# Side-chain replacements in a nanobody directed at a DUF968 domain-containing protein

Target, a DUF968 domain-containing protein: MRSPKRLAEIRKLPCIRCGYPHSQAAHSNFSEHGKGKGIKADDKYTIPLCHSCHQWFDQYRGMGLVESKEWFDKMLEKTERMLNLKDGEVF

Starting nanobody, numbered sequentially along the chain: QVQLQESGGGLVQAGGSLRLSCKASGISADFSLMTWYRQAPGKERELVALIFGVDFALTVDSVKGRFTISRDNVQNTVYLEMNNLKPEDTAVYYCNADTFGSIPEYWGQGTQVTVSS

All structures and binding outcomes described here are computed predictions, not measurements.

1. The replacement I103Y, in CDR3 of the starting nanobody, is expected to reduce affinity sharply. Isoleucine rests against the target's helical residues E70, W71 and K74, whereas tyrosine only grazes K74, and binder G101 loses its backbone hydrogen bond to target I16. The larger ring seems to fit poorly and disturb the neighbouring loop. The starting design remains the template, the best design so far and the parent of the next mutant.

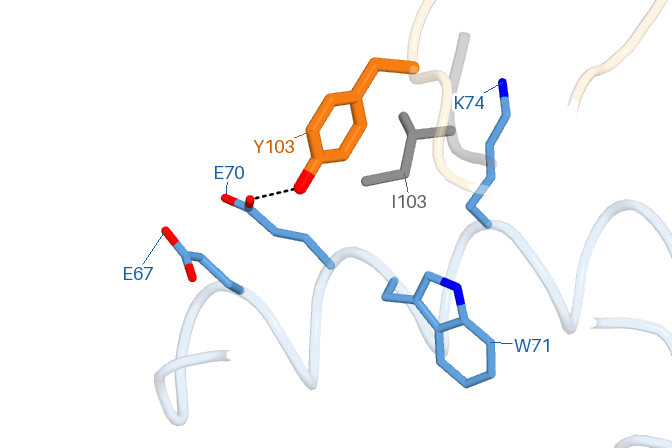
I103Y beside target E70, W71 and K74, with the old side chain gray, the new one orange and target residues blue. These views use one predicted model apiece and draw its polar contacts as dashes; the description keeps to bonds found in a majority of the models.

2. The CDR2 double mutant G53K with F56L underperforms badly in silico. In the template, G53 has no steady partner, while F56 covers target L13, P14 and M82. The mutant cannot be placed reliably, so a shrunken hydrophobic contact and the loss of glycine's flexibility are both possible causes.

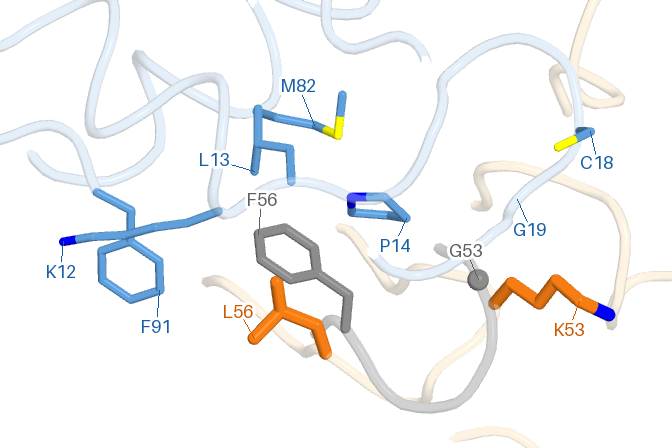
G53K and F56L near target L13, P14, C18, G19 and M82.

3. Combining T59D in CDR2 with G101K in CDR3 is predicted to be strongly deleterious. T59 only brushes target L85, but the backbone of G101 hydrogen-bonds to target W71 and to the main chain of I16 and R17. So close an approach may leave no room for lysine, although the mutant yields no dependable complex and neither replacement is tested alone.

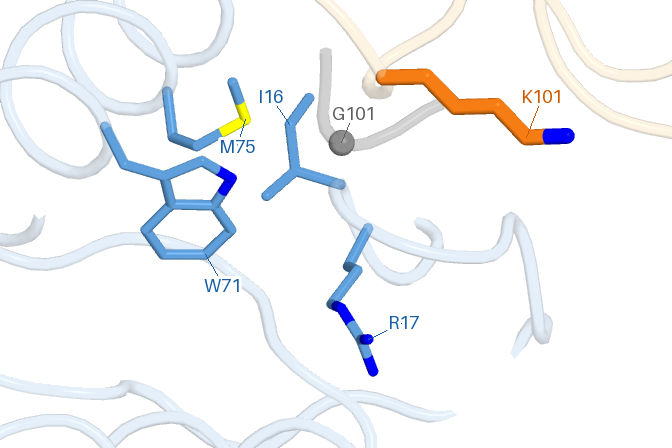
G101K laid onto the earlier design's pose, with target I16, R17, W71 and M75.

4. T99P, in CDR3, is expected to enhance affinity. Proline keeps the backbone hydrogen bond that threonine makes to target K78, while binder F100 and G101 lose their contacts with target R17. The contacts do not explain the gain; proline may restrict the loop to a favorable shape. This mutant becomes the template.

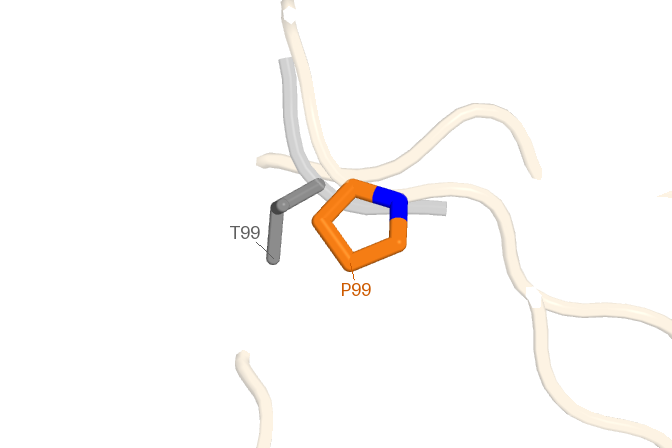
T99P, with no target residue close enough to be drawn.

5. The CDR2 mutant F52Y underperforms the template in silico. Phenylalanine lies against target P14, C15, I16, G19 and M82. Tyrosine keeps much of this packing and hydrogen-bonds to the C15 backbone, but it leaves G19, and binder T35 and N96 lose their hydrogen bonds to target R81. In this setting, accommodating the hydroxyl apparently costs more than the new bond returns.

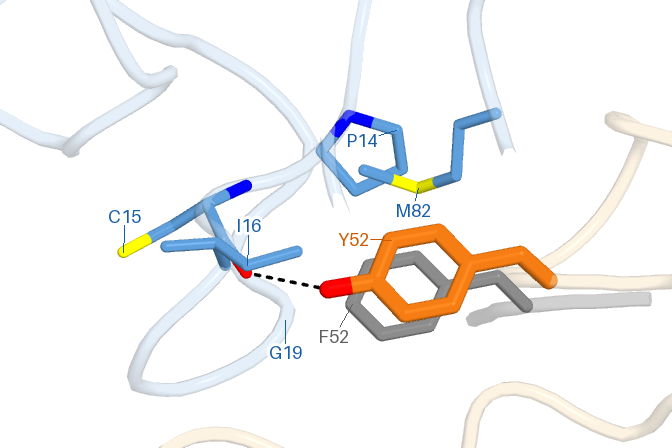
F52Y among target P14, C15, I16, G19 and M82.

6. A large drop in affinity is expected from D98P in CDR3. Although close to the like-charged target E77, the aspartate forms salt bridges with K74, K78 and R81. Proline removes the charge that complements this basic helical face and also constrains the backbone. Either effect could explain why no convincing binding mode emerges.

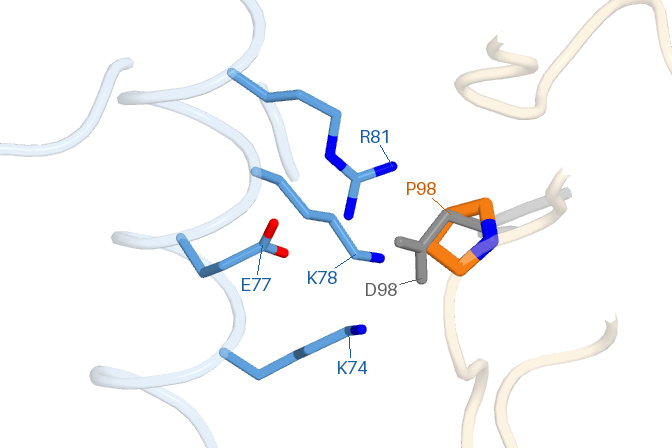
D98P superimposed on the earlier design's pose, with target K74, E77, K78 and R81.

7. F52L is predicted to be highly deleterious. Leucine still reaches target P14 and M82 but gives up phenylalanine's contacts with C15, I16 and G19. Binder L47, L50 and L58 gain contact with target L85, which suggests a shifted interface. Hydrophobicity alone seems insufficient at position 52, where a broad ring can span the target's loop and helix.

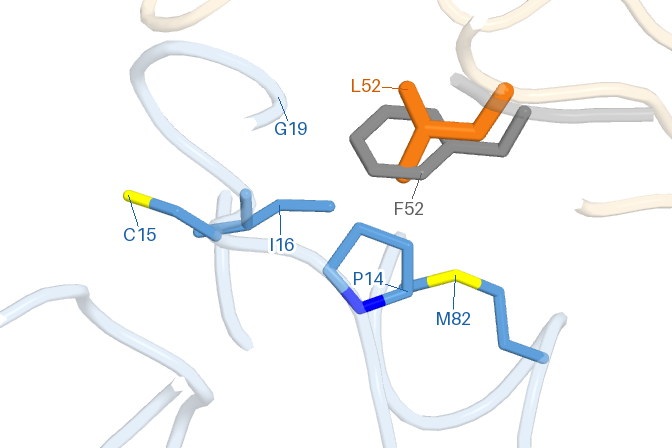
F52L with target P14, C15, I16, G19 and M82.

8. Together, the CDR3 replacements F100E and E105Y are expected to reduce affinity greatly. In the template, F100 leans on target C18 and G19, and E105 pairs with target K74 and R81. The mutant has no trustworthy modelled orientation. Placing a carboxylate against the target loop may be costly, but this cannot be separated from the change at position 105.

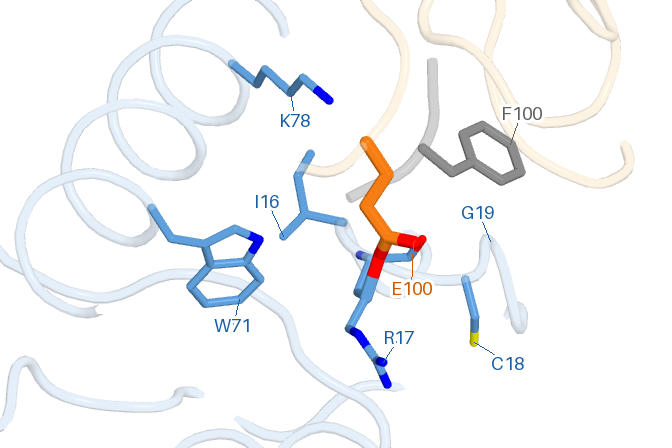
F100E near target I16, R17, C18, G19, W71 and K78.

9. The single replacement F100N outperforms the template in silico. Where phenylalanine simply lies over target C18 and G19, asparagine touches C18 and hydrogen-bonds to its backbone. Binder G101 also recovers its main-chain bond to target R17. A small, neutral amide appears well matched to the exposed peptide groups of this loop, and the template now carries T99P and F100N.

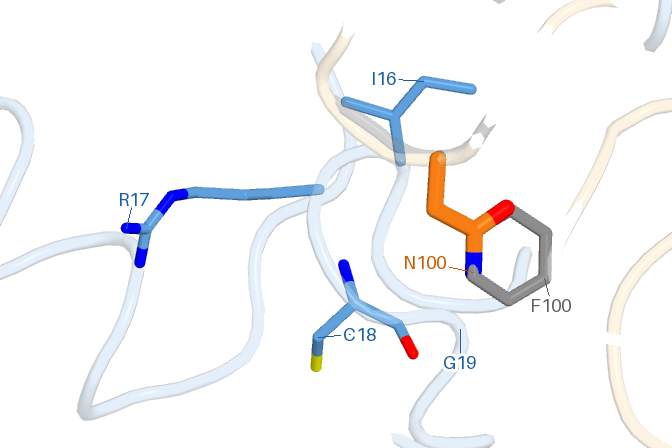
F100N beside target I16, R17, C18 and G19.

10. In CDR1, L33Y is predicted to be markedly deleterious. Leucine sits against target K78, R81 and M82, and tyrosine exchanges R81 for I16. Binder T35 and L47 lose their hold on R81 as well. The ring may be too bulky to fit without displacing its neighbours along the target helix.

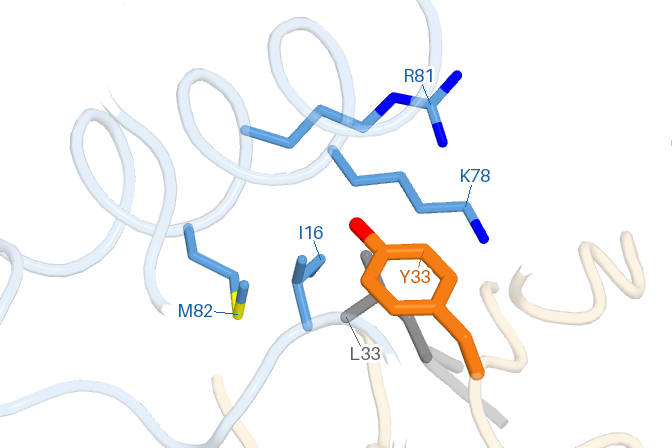
L33Y with target I16, K78, R81 and M82.

11. The mutant bearing F52I and N100W underperforms by a wide margin in silico. Isoleucine touches target I16 and G19 but abandons phenylalanine's contacts with P14, C15 and M82. Tryptophan lies on target R17 and C18 without asparagine's hydrogen bond to the backbone. Each replacement sacrifices an interaction, and their shares of the loss are unresolved.

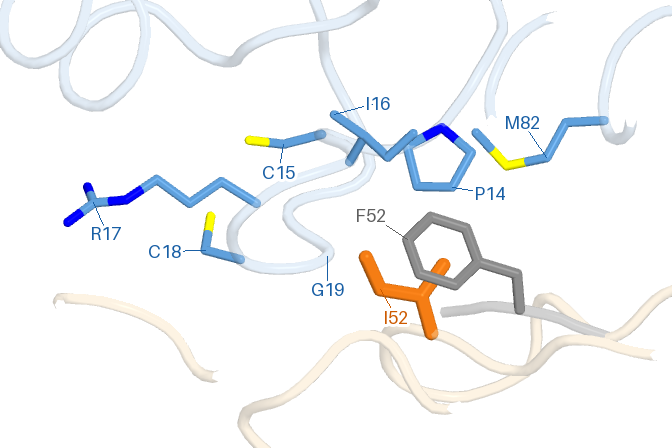
F52I near target P14, C15, I16, G19 and M82.

12. Affinity is expected to fall steeply when L50Q in CDR2 accompanies S102I in CDR3. The template's L50 nestles against target R81 and M82, and the S102 backbone hydrogen-bonds to target K78. With no reliable placement for the mutant, the cause is uncertain: glutamine brings polarity to a packed site, while branched isoleucine may crowd the loop.

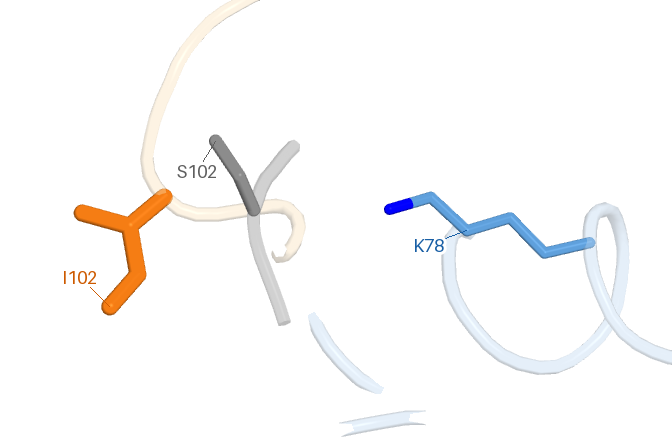
S102I laid onto the earlier design's pose, next to target K78.

13. Exchanging the CDR3 acids, D98E with E105D, is predicted to be beneficial. E98 retains salt bridges to target K74 and R81, touches K78 without an ion pair, and is no longer close to target E77. D105 gives up glutamate's bridge to K74 and has no lasting partner, while binder L33 and T35 also lose contacts. Relief of charge repulsion might outweigh these losses, but neither replacement can be credited alone. Both enter the template.

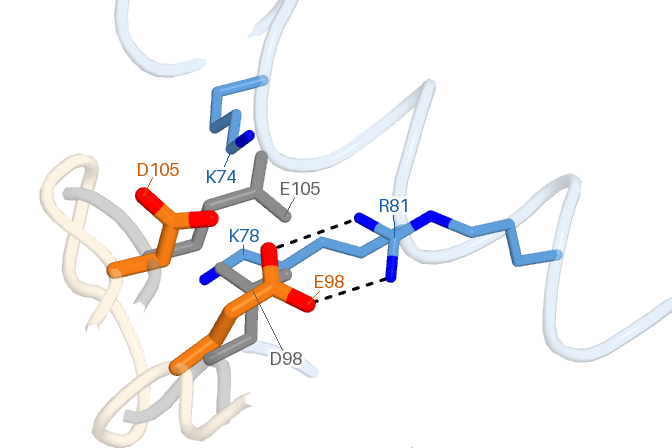
D98E and E105D with target K74, K78 and R81.

14. The CDR1 pair S28L and L33F underperforms severely in silico. Position 28 has no steady target contact in either form. At position 33, leucine now touches only target K78, and phenylalanine adds I16 and M82, yet binder N100 loses target C18 and binder L47 loses target R81. The resemblance to L33Y points toward the ring, without excluding a role for S28L.

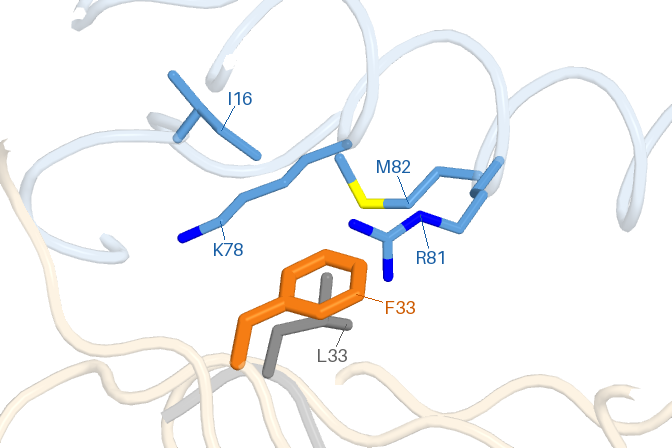
L33F among target I16, K78, R81 and M82.

15. N100I is expected to reduce affinity substantially. Isoleucine contacts target R17 and C18, but its side chain cannot reproduce asparagine's hydrogen bond to the C18 backbone. The bond between binder G101 and target R17 also disappears. This single replacement supports the inference that a polar contact serves better here than nonpolar packing.

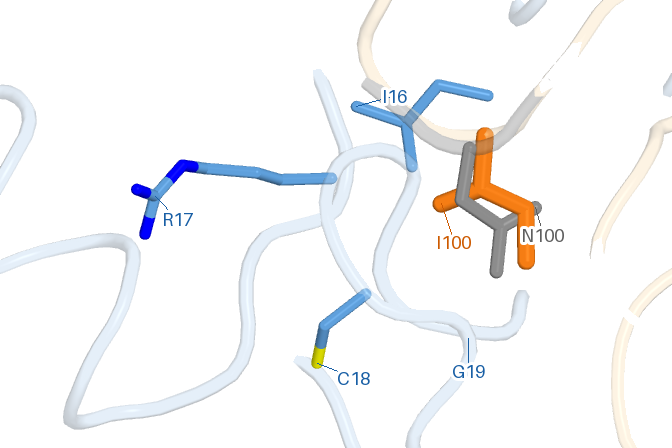
N100I next to target I16, R17, C18 and G19.

16. Introducing N100W and I103Y together is predicted to be strongly deleterious. Tryptophan spreads over target R17, C18 and G19 at the expense of asparagine's hydrogen bond. Y103 trades isoleucine's packing against target W71 and K74 for a backbone hydrogen bond to K74. Binder E98 loses its bridge to K74, and G101 its bond to target I16. The last loss also occurs with I103Y alone, consistent with a loop that accommodates this ring poorly.

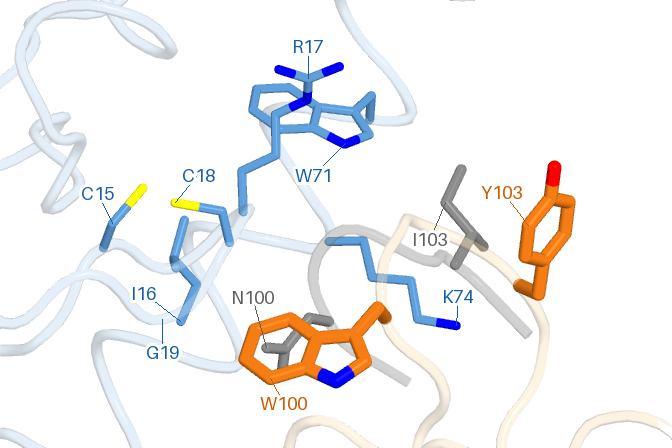
N100W and I103Y with target I16, R17, C18, G19, W71 and K74.

17. Made on the current template, F52Y is predicted to be neutral. Tyrosine preserves all of phenylalanine's packing, adds target G19, and hydrogen-bonds to the backbone of C15, I16 and G19. Binder G101, however, loses its own bond to I16, which may offset the gains. The contrast with mutant 5 suggests that the hydroxyl's effect depends on the accompanying CDR3. The template keeps F52.

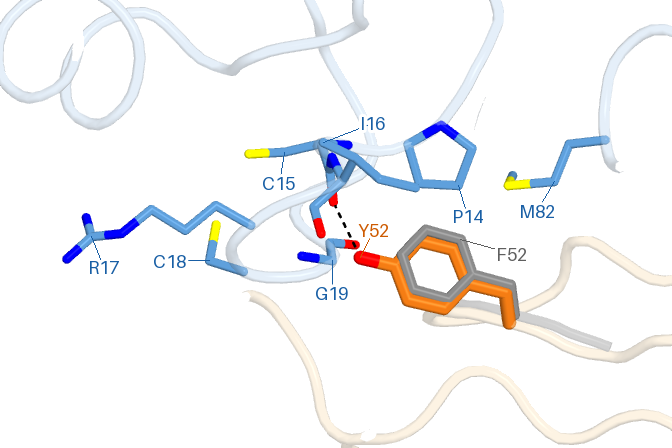
F52Y beside target P14, C15, I16, R17, C18, G19 and M82.

18. L33W underperforms the template heavily in silico. Tryptophan extends beyond leucine's contact with target K78 to reach I16 and M82. Meanwhile, binder L50 and F52 lose M82, and binder L47 loses target R81. Like the other aromatic residues tried here, it appears to gain contacts at the expense of the surrounding interface.

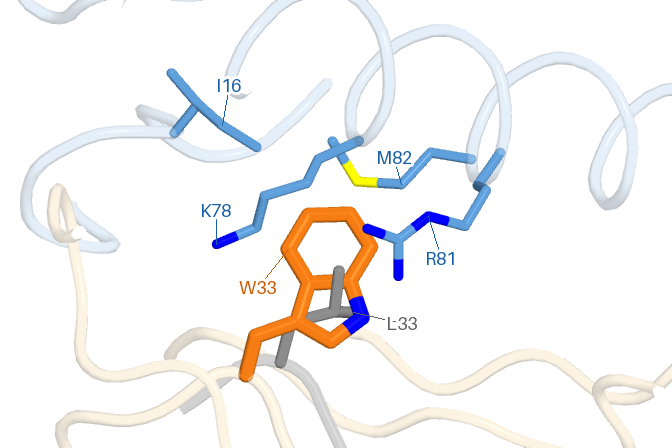
L33W near target I16, K78, R81 and M82.

The best design overall is mutant 13, which carries D98E, T99P, F100N and E105D. It far outperforms the starting nanobody in silico, and its interface is modelled with confidence.

Final sequence: QVQLQESGGGLVQAGGSLRLSCKASGISADFSLMTWYRQAPGKERELVALIFGVDFALTVDSVKGRFTISRDNVQNTVYLEMNNLKPEDTAVYYCNAEPNGSIPDYWGQGTQVTVSS

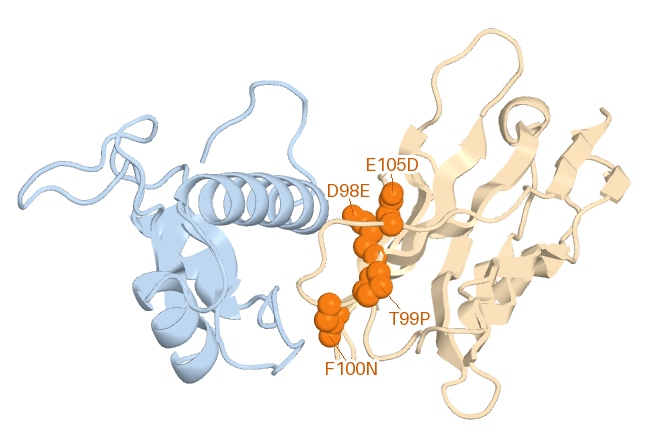
The final complex, with the target pale blue, the binder pale orange and side chains that differ from the start as orange spheres.

The predictions favor a binder that meets each part of this target with matching chemistry. The hydrophobic patch formed by target L13, P14, I16 and M82 is covered by binder F52 and F56, supported by L50 and L58. Position 52 does best with an aromatic ring, and tyrosine at most equals phenylalanine. The basic helical face, target K74, K78 and R81, is complemented by an acid at binder position 98, with E98 and D105 the preferred combination.

Along the target loop from I16 to C18, the models favor hydrogen bonds to the backbone, supplied by binder N100 and G101, with P99 perhaps steadying their geometry. Moderately sized aliphatic residues, L33 and I103, suit the contacts with the target's helical surface. The predictions argue against aromatic rings at positions 33 and 103, aliphatic residues at 52, proline at 98 and hydrophobic substitutes for N100. A larger side chain that touches more of the target is often predicted to do harm when its neighbours lose their own contacts.